Student: The target is a NifB/NifX family molybdenum-iron cluster-binding protein from Cetobacterium sp., and its site spans helices, strands and loops.

Target sequence: MKSLRIACPTNDGIILDSQFYGCKNFKVFVVENNKLVDTYLLTPPVYEHGKMPEFLVAEKINIVISGPIGEATLNFLKQHKVELFYGLEGVMVDLIRLYLIHDLKSIGEPYNHKNYKEYIK

Starting nanobody: EVQLVESGGGVVQPGGSLRLSCAASGFIDDLDYFYWYRQAAGIERELIASILTERITEYVDSVKGRFTISRDNSENTMYLQMNSLRAEDTGLYYCAKYKSSLSARVNRRSAYMYWGQGTLVTVSS

Computed backbone of the complex, before any changes:
Amino acid sequence: MKSLRIACPTNDGIILDSQFYGCKNFKVFVVENNKLVDTYLLTPPVYEHGKMPEFLVAEKINIVISGPIGEATLNFLKQHKVELFYGLEGVMVDLIRLYLIHDLKSIGEPYNHKNYKEYIK
Amino acid sequence: EVQLVESGGGVVQPGGSLRLSCAASGFIDDLDYFYWYRQAAGIERELIASILTERITEYVDSVKGRFTISRDNSENTMYLQMNSLRAEDTGLYYCAKYKSSLSARVNRRSAYMYWGQGTLVTVSS
């Protein structure tokens, strides 16, 4: 039996935060045998911008569901075999529901140095 | 569209207990995330408890150990057992659920909250 850990950035514990960097917490959904069995919160280090993907890898996260994401973060997570669904929004459990029925898909494209200001503050 | 109806509020002495019910008008399943909020006069609504599945519950510190959220999906009903009530627990109690937007085309649409009309709990000495 293998546990999968799905991390979602959030400020209120309910809604997916549009900001991957600068979110207050990650809510982690633990899935075993395609069923949700647990959740917990991760509080990332406040002042280590650019370290968010490393933090998630260190916490053994398998899957990330997020809003807009940068190309560098996508590439780093991919190199560490972390699956990423990006460009999403809404209630986190609805996104988990879509994941469990194999119907969750990323929307849009990762941002880069030319357009990042449209997505981050 | 889902309707939520709270019941079970009333007047109770400090130290007493009440059990609130929240009946949902539609089918609910383990992935429907339900919440209890409360609102004292002149204050913003405060999230106090949430439930996902029968087993994944969360509470704010001020009610932890005293309140228990639970659900019965076969009855389309969620509950809040409130024990050791204090004057500070007085207020309108609302159950809430986010509108499901489950579809293959999840995009930037905002989720909506369904709210009940509230049930009044008064803890009086």

How are its mutants judged?

Tutor: Structures and outcomes alike are computer predictions, with nothing measured in a lab. Each mutant is built from the best design so far and compared with it, and only improvements carry forward. Replacements are always in the binder, and numbering runs sequentially along each chain.

Student: Binder L52 rests on target L36 and V93, and Y98 on target I14, I15 and V91. What do L52F and Y98L do?

Tutor: The modelled interaction gets weaker, with no reliable pose. Both positions stay hydrophobic, so shape may matter.

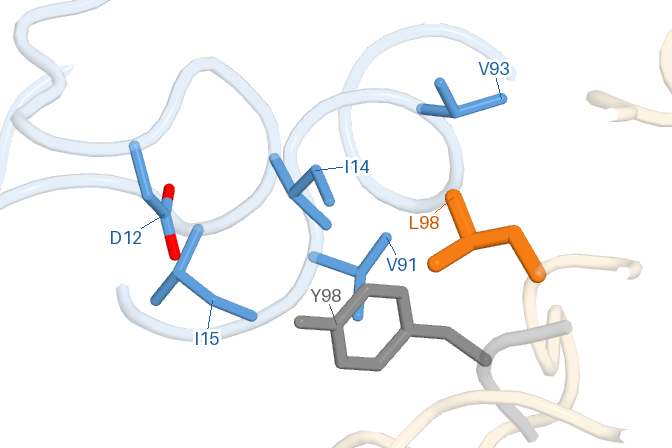
Y98L beside target I14, I15 and V91, with the old side chain gray, the new orange and target residues blue. Throughout, dashed lines are the polar contacts of just the one model drawn; the text goes by what most predictions agree on, which may be fewer bonds.

Student: And L31E, Y35N and R109D? L31 contacts target L36 and R97, Y35 meets target I14, and R109 has no steady partner.

Tutor: Predicted affinity is lower, and the placement is uncertain. Polar replacements may forfeit hydrophobic packing.

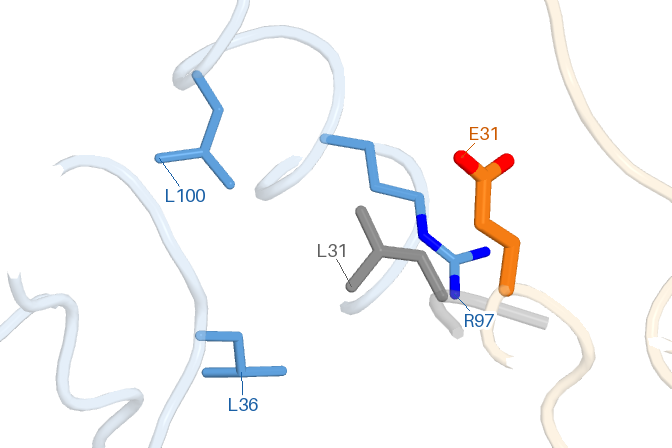
L31E near target L36, R97 and L100.

Student: What about Y33D, L52I and T53L? Y33 contacts target K27 and V93, L52 covers target L36 and V93, and T53 grazes L36.

Tutor: They are expected to enhance affinity and are kept. I52 retains its partners, while L53 packs against target L36, V93 and R97. D33 salt-bridges target R97, though near the like-charged D94. Fuller packing plausibly helps.

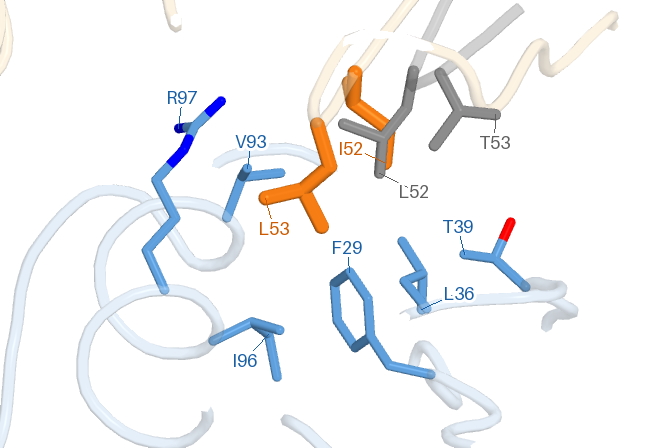
L52I and T53L near target L36, V93 and R97.

Student: E58 bonds with target K27 and T39, S100 with target D94, and R109's backbone with target E89. What of E58S, S100Y and R109V?

Tutor: A large predicted loss, without a dependable pose. Removing the salt bridge to target K27 may contribute.

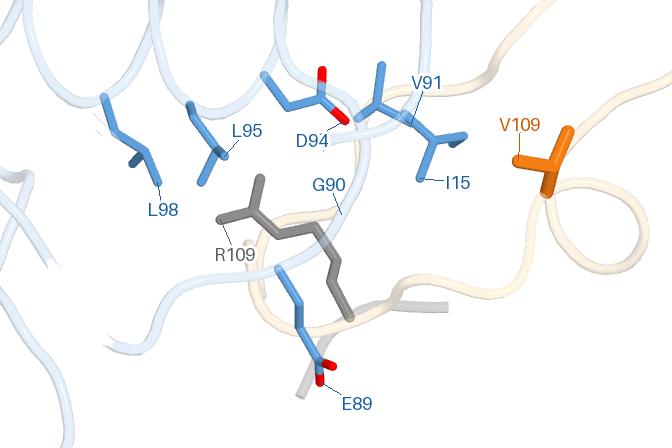
R109V near target E89, G90 and V91.

Student: And A104P with N107P? A104 lacks steady contacts, and N107 brushes target E89 and I107.

Tutor: The modelled interaction gets stronger, so both stay. Contacts hardly change and don't explain it; perhaps the prolines stiffen CDR3.

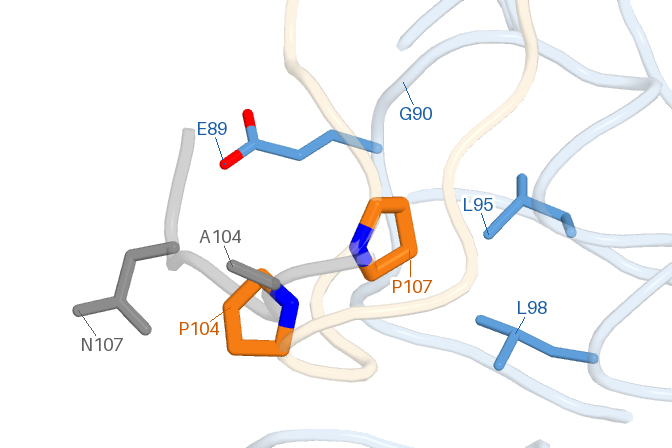
A104P and N107P near target E89 and G90.

Student: How about Y98R, P107S and R109D? Y98 contacts target V91, V93 and D94, P107 skims target E89 and G90, and R109 grazes target I15.

Tutor: Predicted affinity is essentially unchanged, so none is kept. R98 retains target V91 and salt-bridges D94, possibly offsetting lost packing.

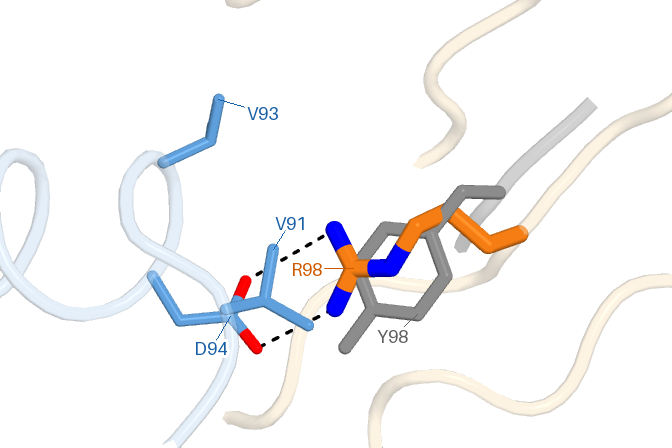
Y98R near target V91, V93 and D94.

Student: E54 grazes target R97, S100 hydrogen-bonds to target D94 and R97, and R105 has no regular partner. What follows from E54Y, S100K and R105E?

Tutor: They are predicted to diminish binding sharply, leaving no trustworthy pose. The lysine may repel target R97.

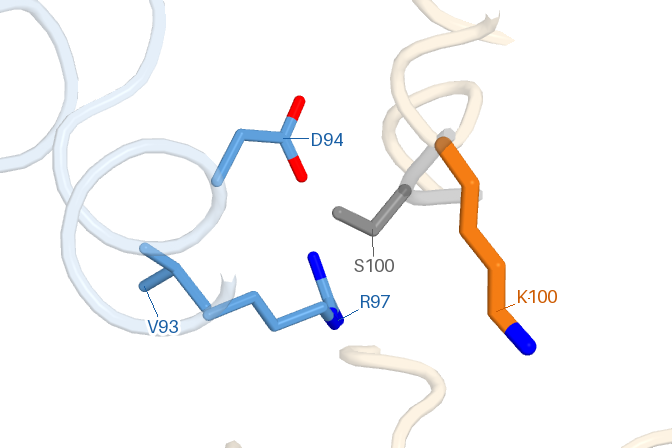
S100K near target V93, D94 and R97.

Student: And L31Q with Y98E? L31 leans on target R97, and Y98 on target V91, V93 and D94.

Tutor: Predicted affinity is far lower, and the pose is unresolved. Glutamate may be unwelcome beside the target's acidic D94.

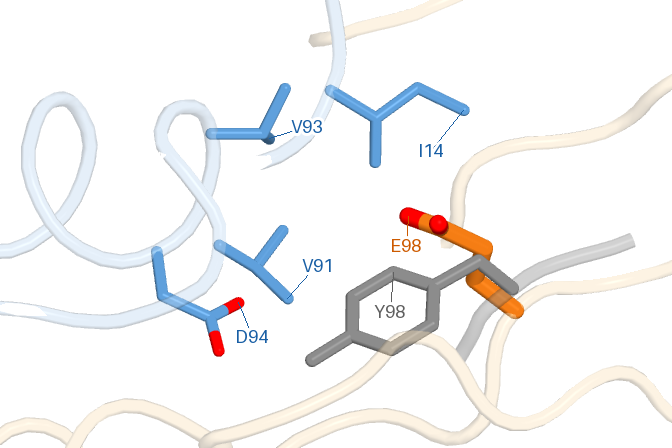
Y98E near target V91, V93 and D94.

Student: What about L31Y and D33E, where both old residues engage target R97?

Tutor: They are expected to reduce affinity. Y31 reaches target L36, R97 and L100, and E33 switches its salt bridge to target K27. The binder shifts and L53 loses target L36 and V93, which may be the cost.

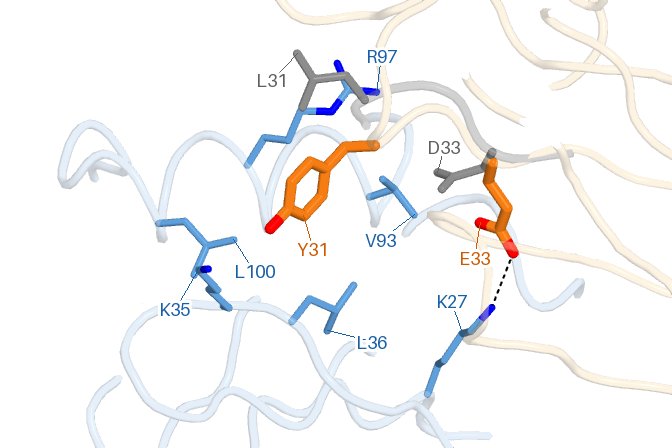
L31Y and D33E near target K27, L36 and R97.

Student: S101 only brushes target D94, and A111 target V91. How do S101N and A111I fare?

Tutor: A predicted gain, and both carry forward. N101's backbone hydrogen-bonds to target D94, while I111 nestles against target I15, G90 and V91, probably covering that nonpolar patch better.

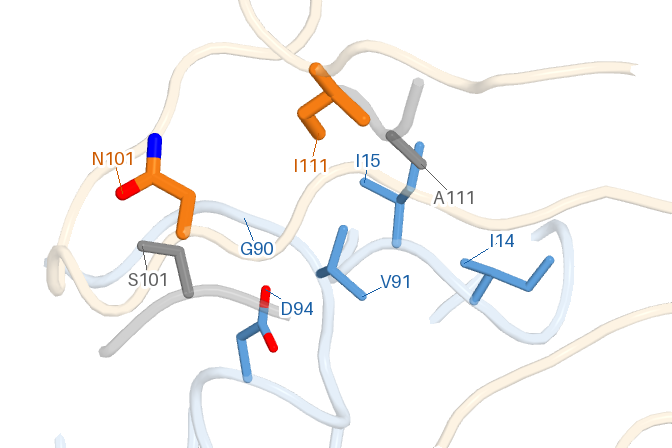
A111I and S101N near target I15, V91 and D94.

Student: And R55D with Y98R? R55 has no steady contact, and Y98 sits on target V91.

Tutor: The modelled interaction weakens. D55 grazes target K35 and R98 pairs with target D94, but binder Y35 leaves target I14 and I52 leaves target L36. Lost packing may outweigh the salt bridge.

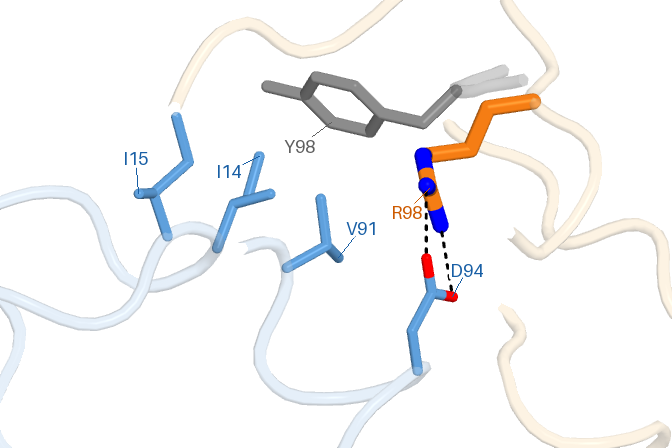
Y98R near target I14, V91 and D94.

Student: Suppose Y98R comes with S103D instead? Y98 meets target V91, and S103 skims target E89, L95 and L98.

Tutor: Predicted affinity is lower. R98 bridges to target D94, and D103 finds no steady partner. The same packing disappears, as does binder P104's backbone bond to target E89, plausibly explaining the decline.

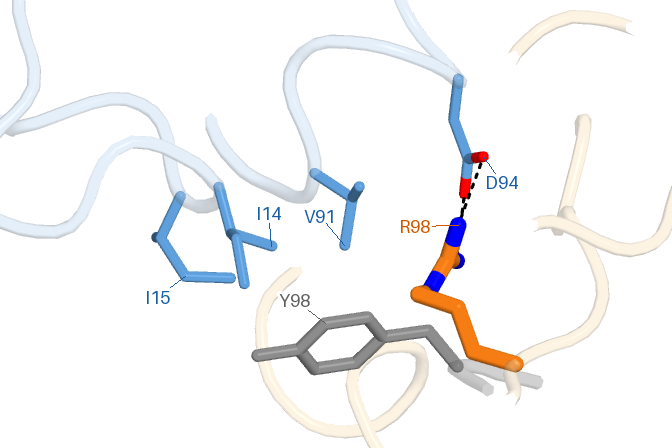
Y98R beside target I15, V91 and D94.

Student: L53 lies against target L36, V93 and R97, while S100 grazes target D94. What do L53D and S100G bring?

Tutor: A large predicted loss. D53 salt-bridges target R97, apparently a poor exchange for hydrophobic packing, though glycine may also loosen CDR3.

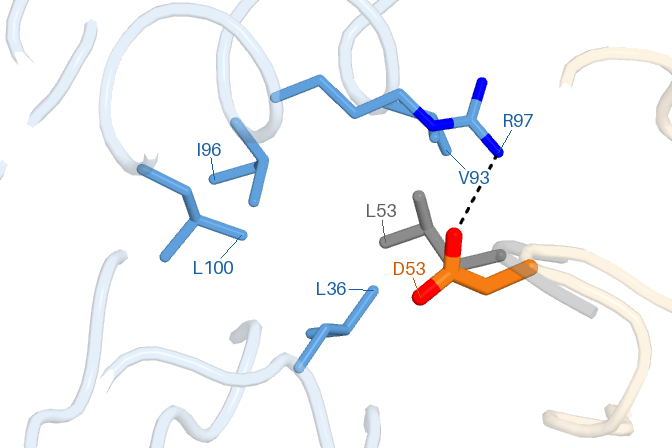
L53D near target L36, V93 and R97.

Student: And Y35F, Y98R and K99G? The old residues touch target I14, V91 and, faintly, D94, respectively.

Tutor: The modelled interaction gets much weaker. With no reliable pose, contacts can't tell us why.

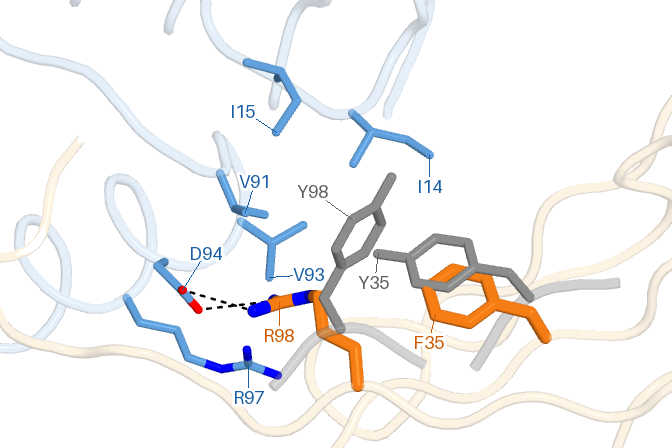
Y98R and Y35F near target I14, V91 and D94.

Student: D33 pairs with target R97 close to D94, and P107 brushes target E89. What about D33I and P107K?

Tutor: They are expected to reduce affinity greatly. I33 meets target V93 and K107 still brushes target E89, but the pose shifts. Binder I52 and L53 lose contacts, which might contribute.

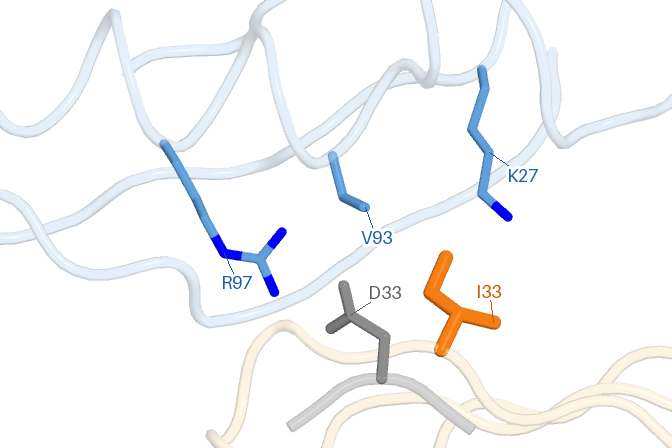
D33I near target K27, V93 and R97.

Student: How about I52Q, E58D and S103R? I52 covers target L36 and V93, E58 bonds with target K27 and T39, and S103 skims target E89, L95 and L98.

Tutor: Predicted affinity is much lower. Q52 hydrogen-bonds to target K27, but D58 loses the salt bridge, probably being too short. R103 holds nothing steadily.

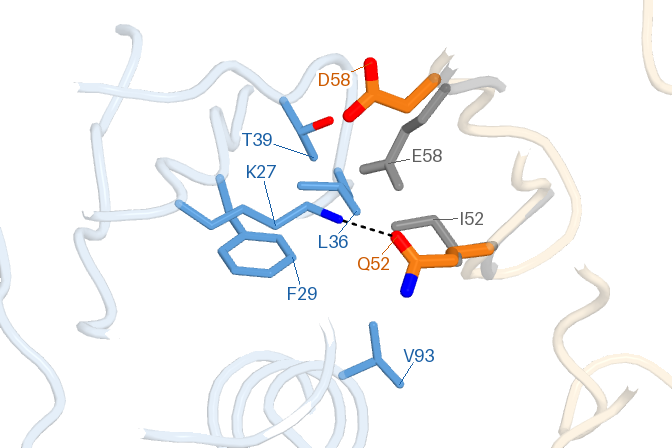
I52Q and E58D near target K27, L36 and T39.

Student: And D33V, S100P and Y112K? D33 pairs with target R97, S100 grazes target D94, and Y112 lacks a steady partner.

Tutor: They are predicted to boost binding and are kept. V33 rests on target V93, P100 rests on target R97, and K112 stays free. Binder D29 regains its salt bridge to R97. Relieving repulsion near target D94 may help. Yet the D33I mutant also removes that charge, and both lose the same binder I52 and L53 contacts, so side-chain size or the accompanying replacements presumably matter.

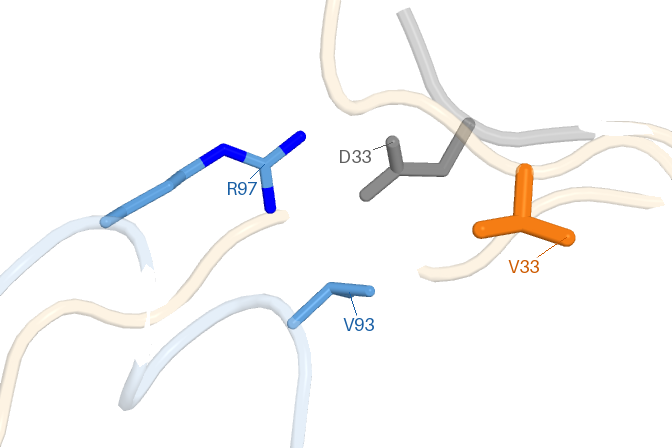
D33V near target V93 and R97.

Student: What of D32I, Y98N and R105H? D32 salt-bridges target R97, Y98 meets target I14 and V91, and R105 contacts target G87, L88, E89 and I107.

Tutor: The modelled interaction gets far weaker. I32 merely grazes target R97, N98 trades target I14 for a hydrogen bond to D94, and H105 holds only target E89. Each loss could contribute.

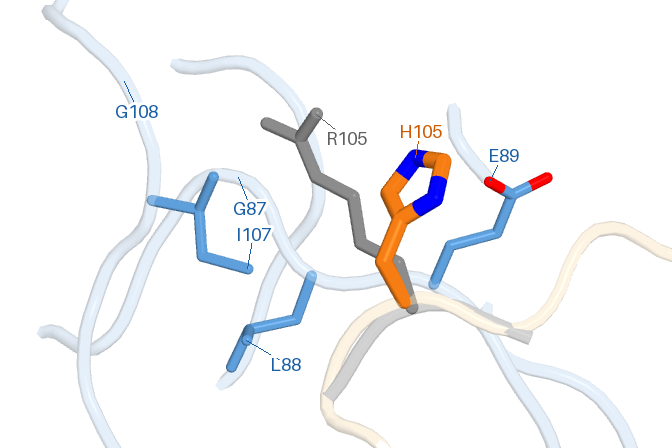
R105H near target G87, L88, E89 and I107.

Student: Which design comes out best overall?

Tutor: The one carrying Y33V, L52I, T53L, S100P, S101N, A104P, N107P, A111I and Y112K. Its predicted affinity is far higher than the start's, and its interface is confidently modelled.

Final sequence: EVQLVESGGGVVQPGGSLRLSCAASGFIDDLDVFYWYRQAAGIERELIASIILERITEYVDSVKGRFTISRDNSENTMYLQMNSLRAEDTGLYYCAKYKPNLSPRVPRRSIKMYWGQGTLVTVSS

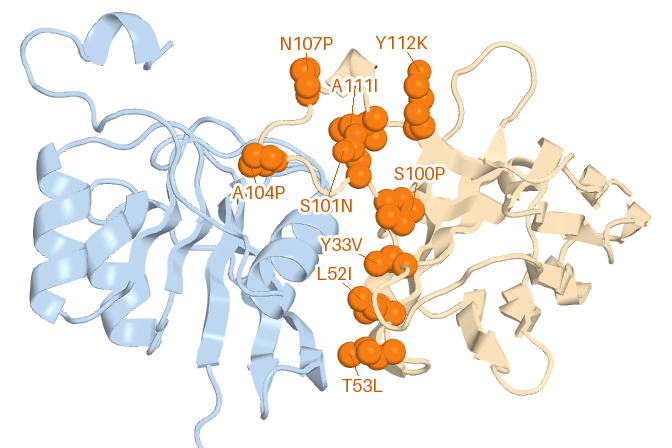
The final complex, with the target pale blue, the binder pale orange and changed side chains as orange spheres.

Student: So what does this target want from a binder?

Tutor: The predictions favor hydrophobic packing flanked by matched charges. Binder L31, V33 and L53 cover the target patch around L36 and V93, while Y35, Y98 and I111 cover target I14, I15 and V91. Acidic D29 and D32 pair with target R97, a long acid at 58 with target K27, and R108 with target D12. In CDR3, P104 and V106 make backbone bonds to target E89, R105 lies along that loop, and prolines appear welcome.

The predictions disfavor trading packing for charge at binder position 53, shortening E58 or putting bulky residues at 100, and no mutant replacing Y98 improves. Since replacements always come in groups, these single-position lessons remain inferences.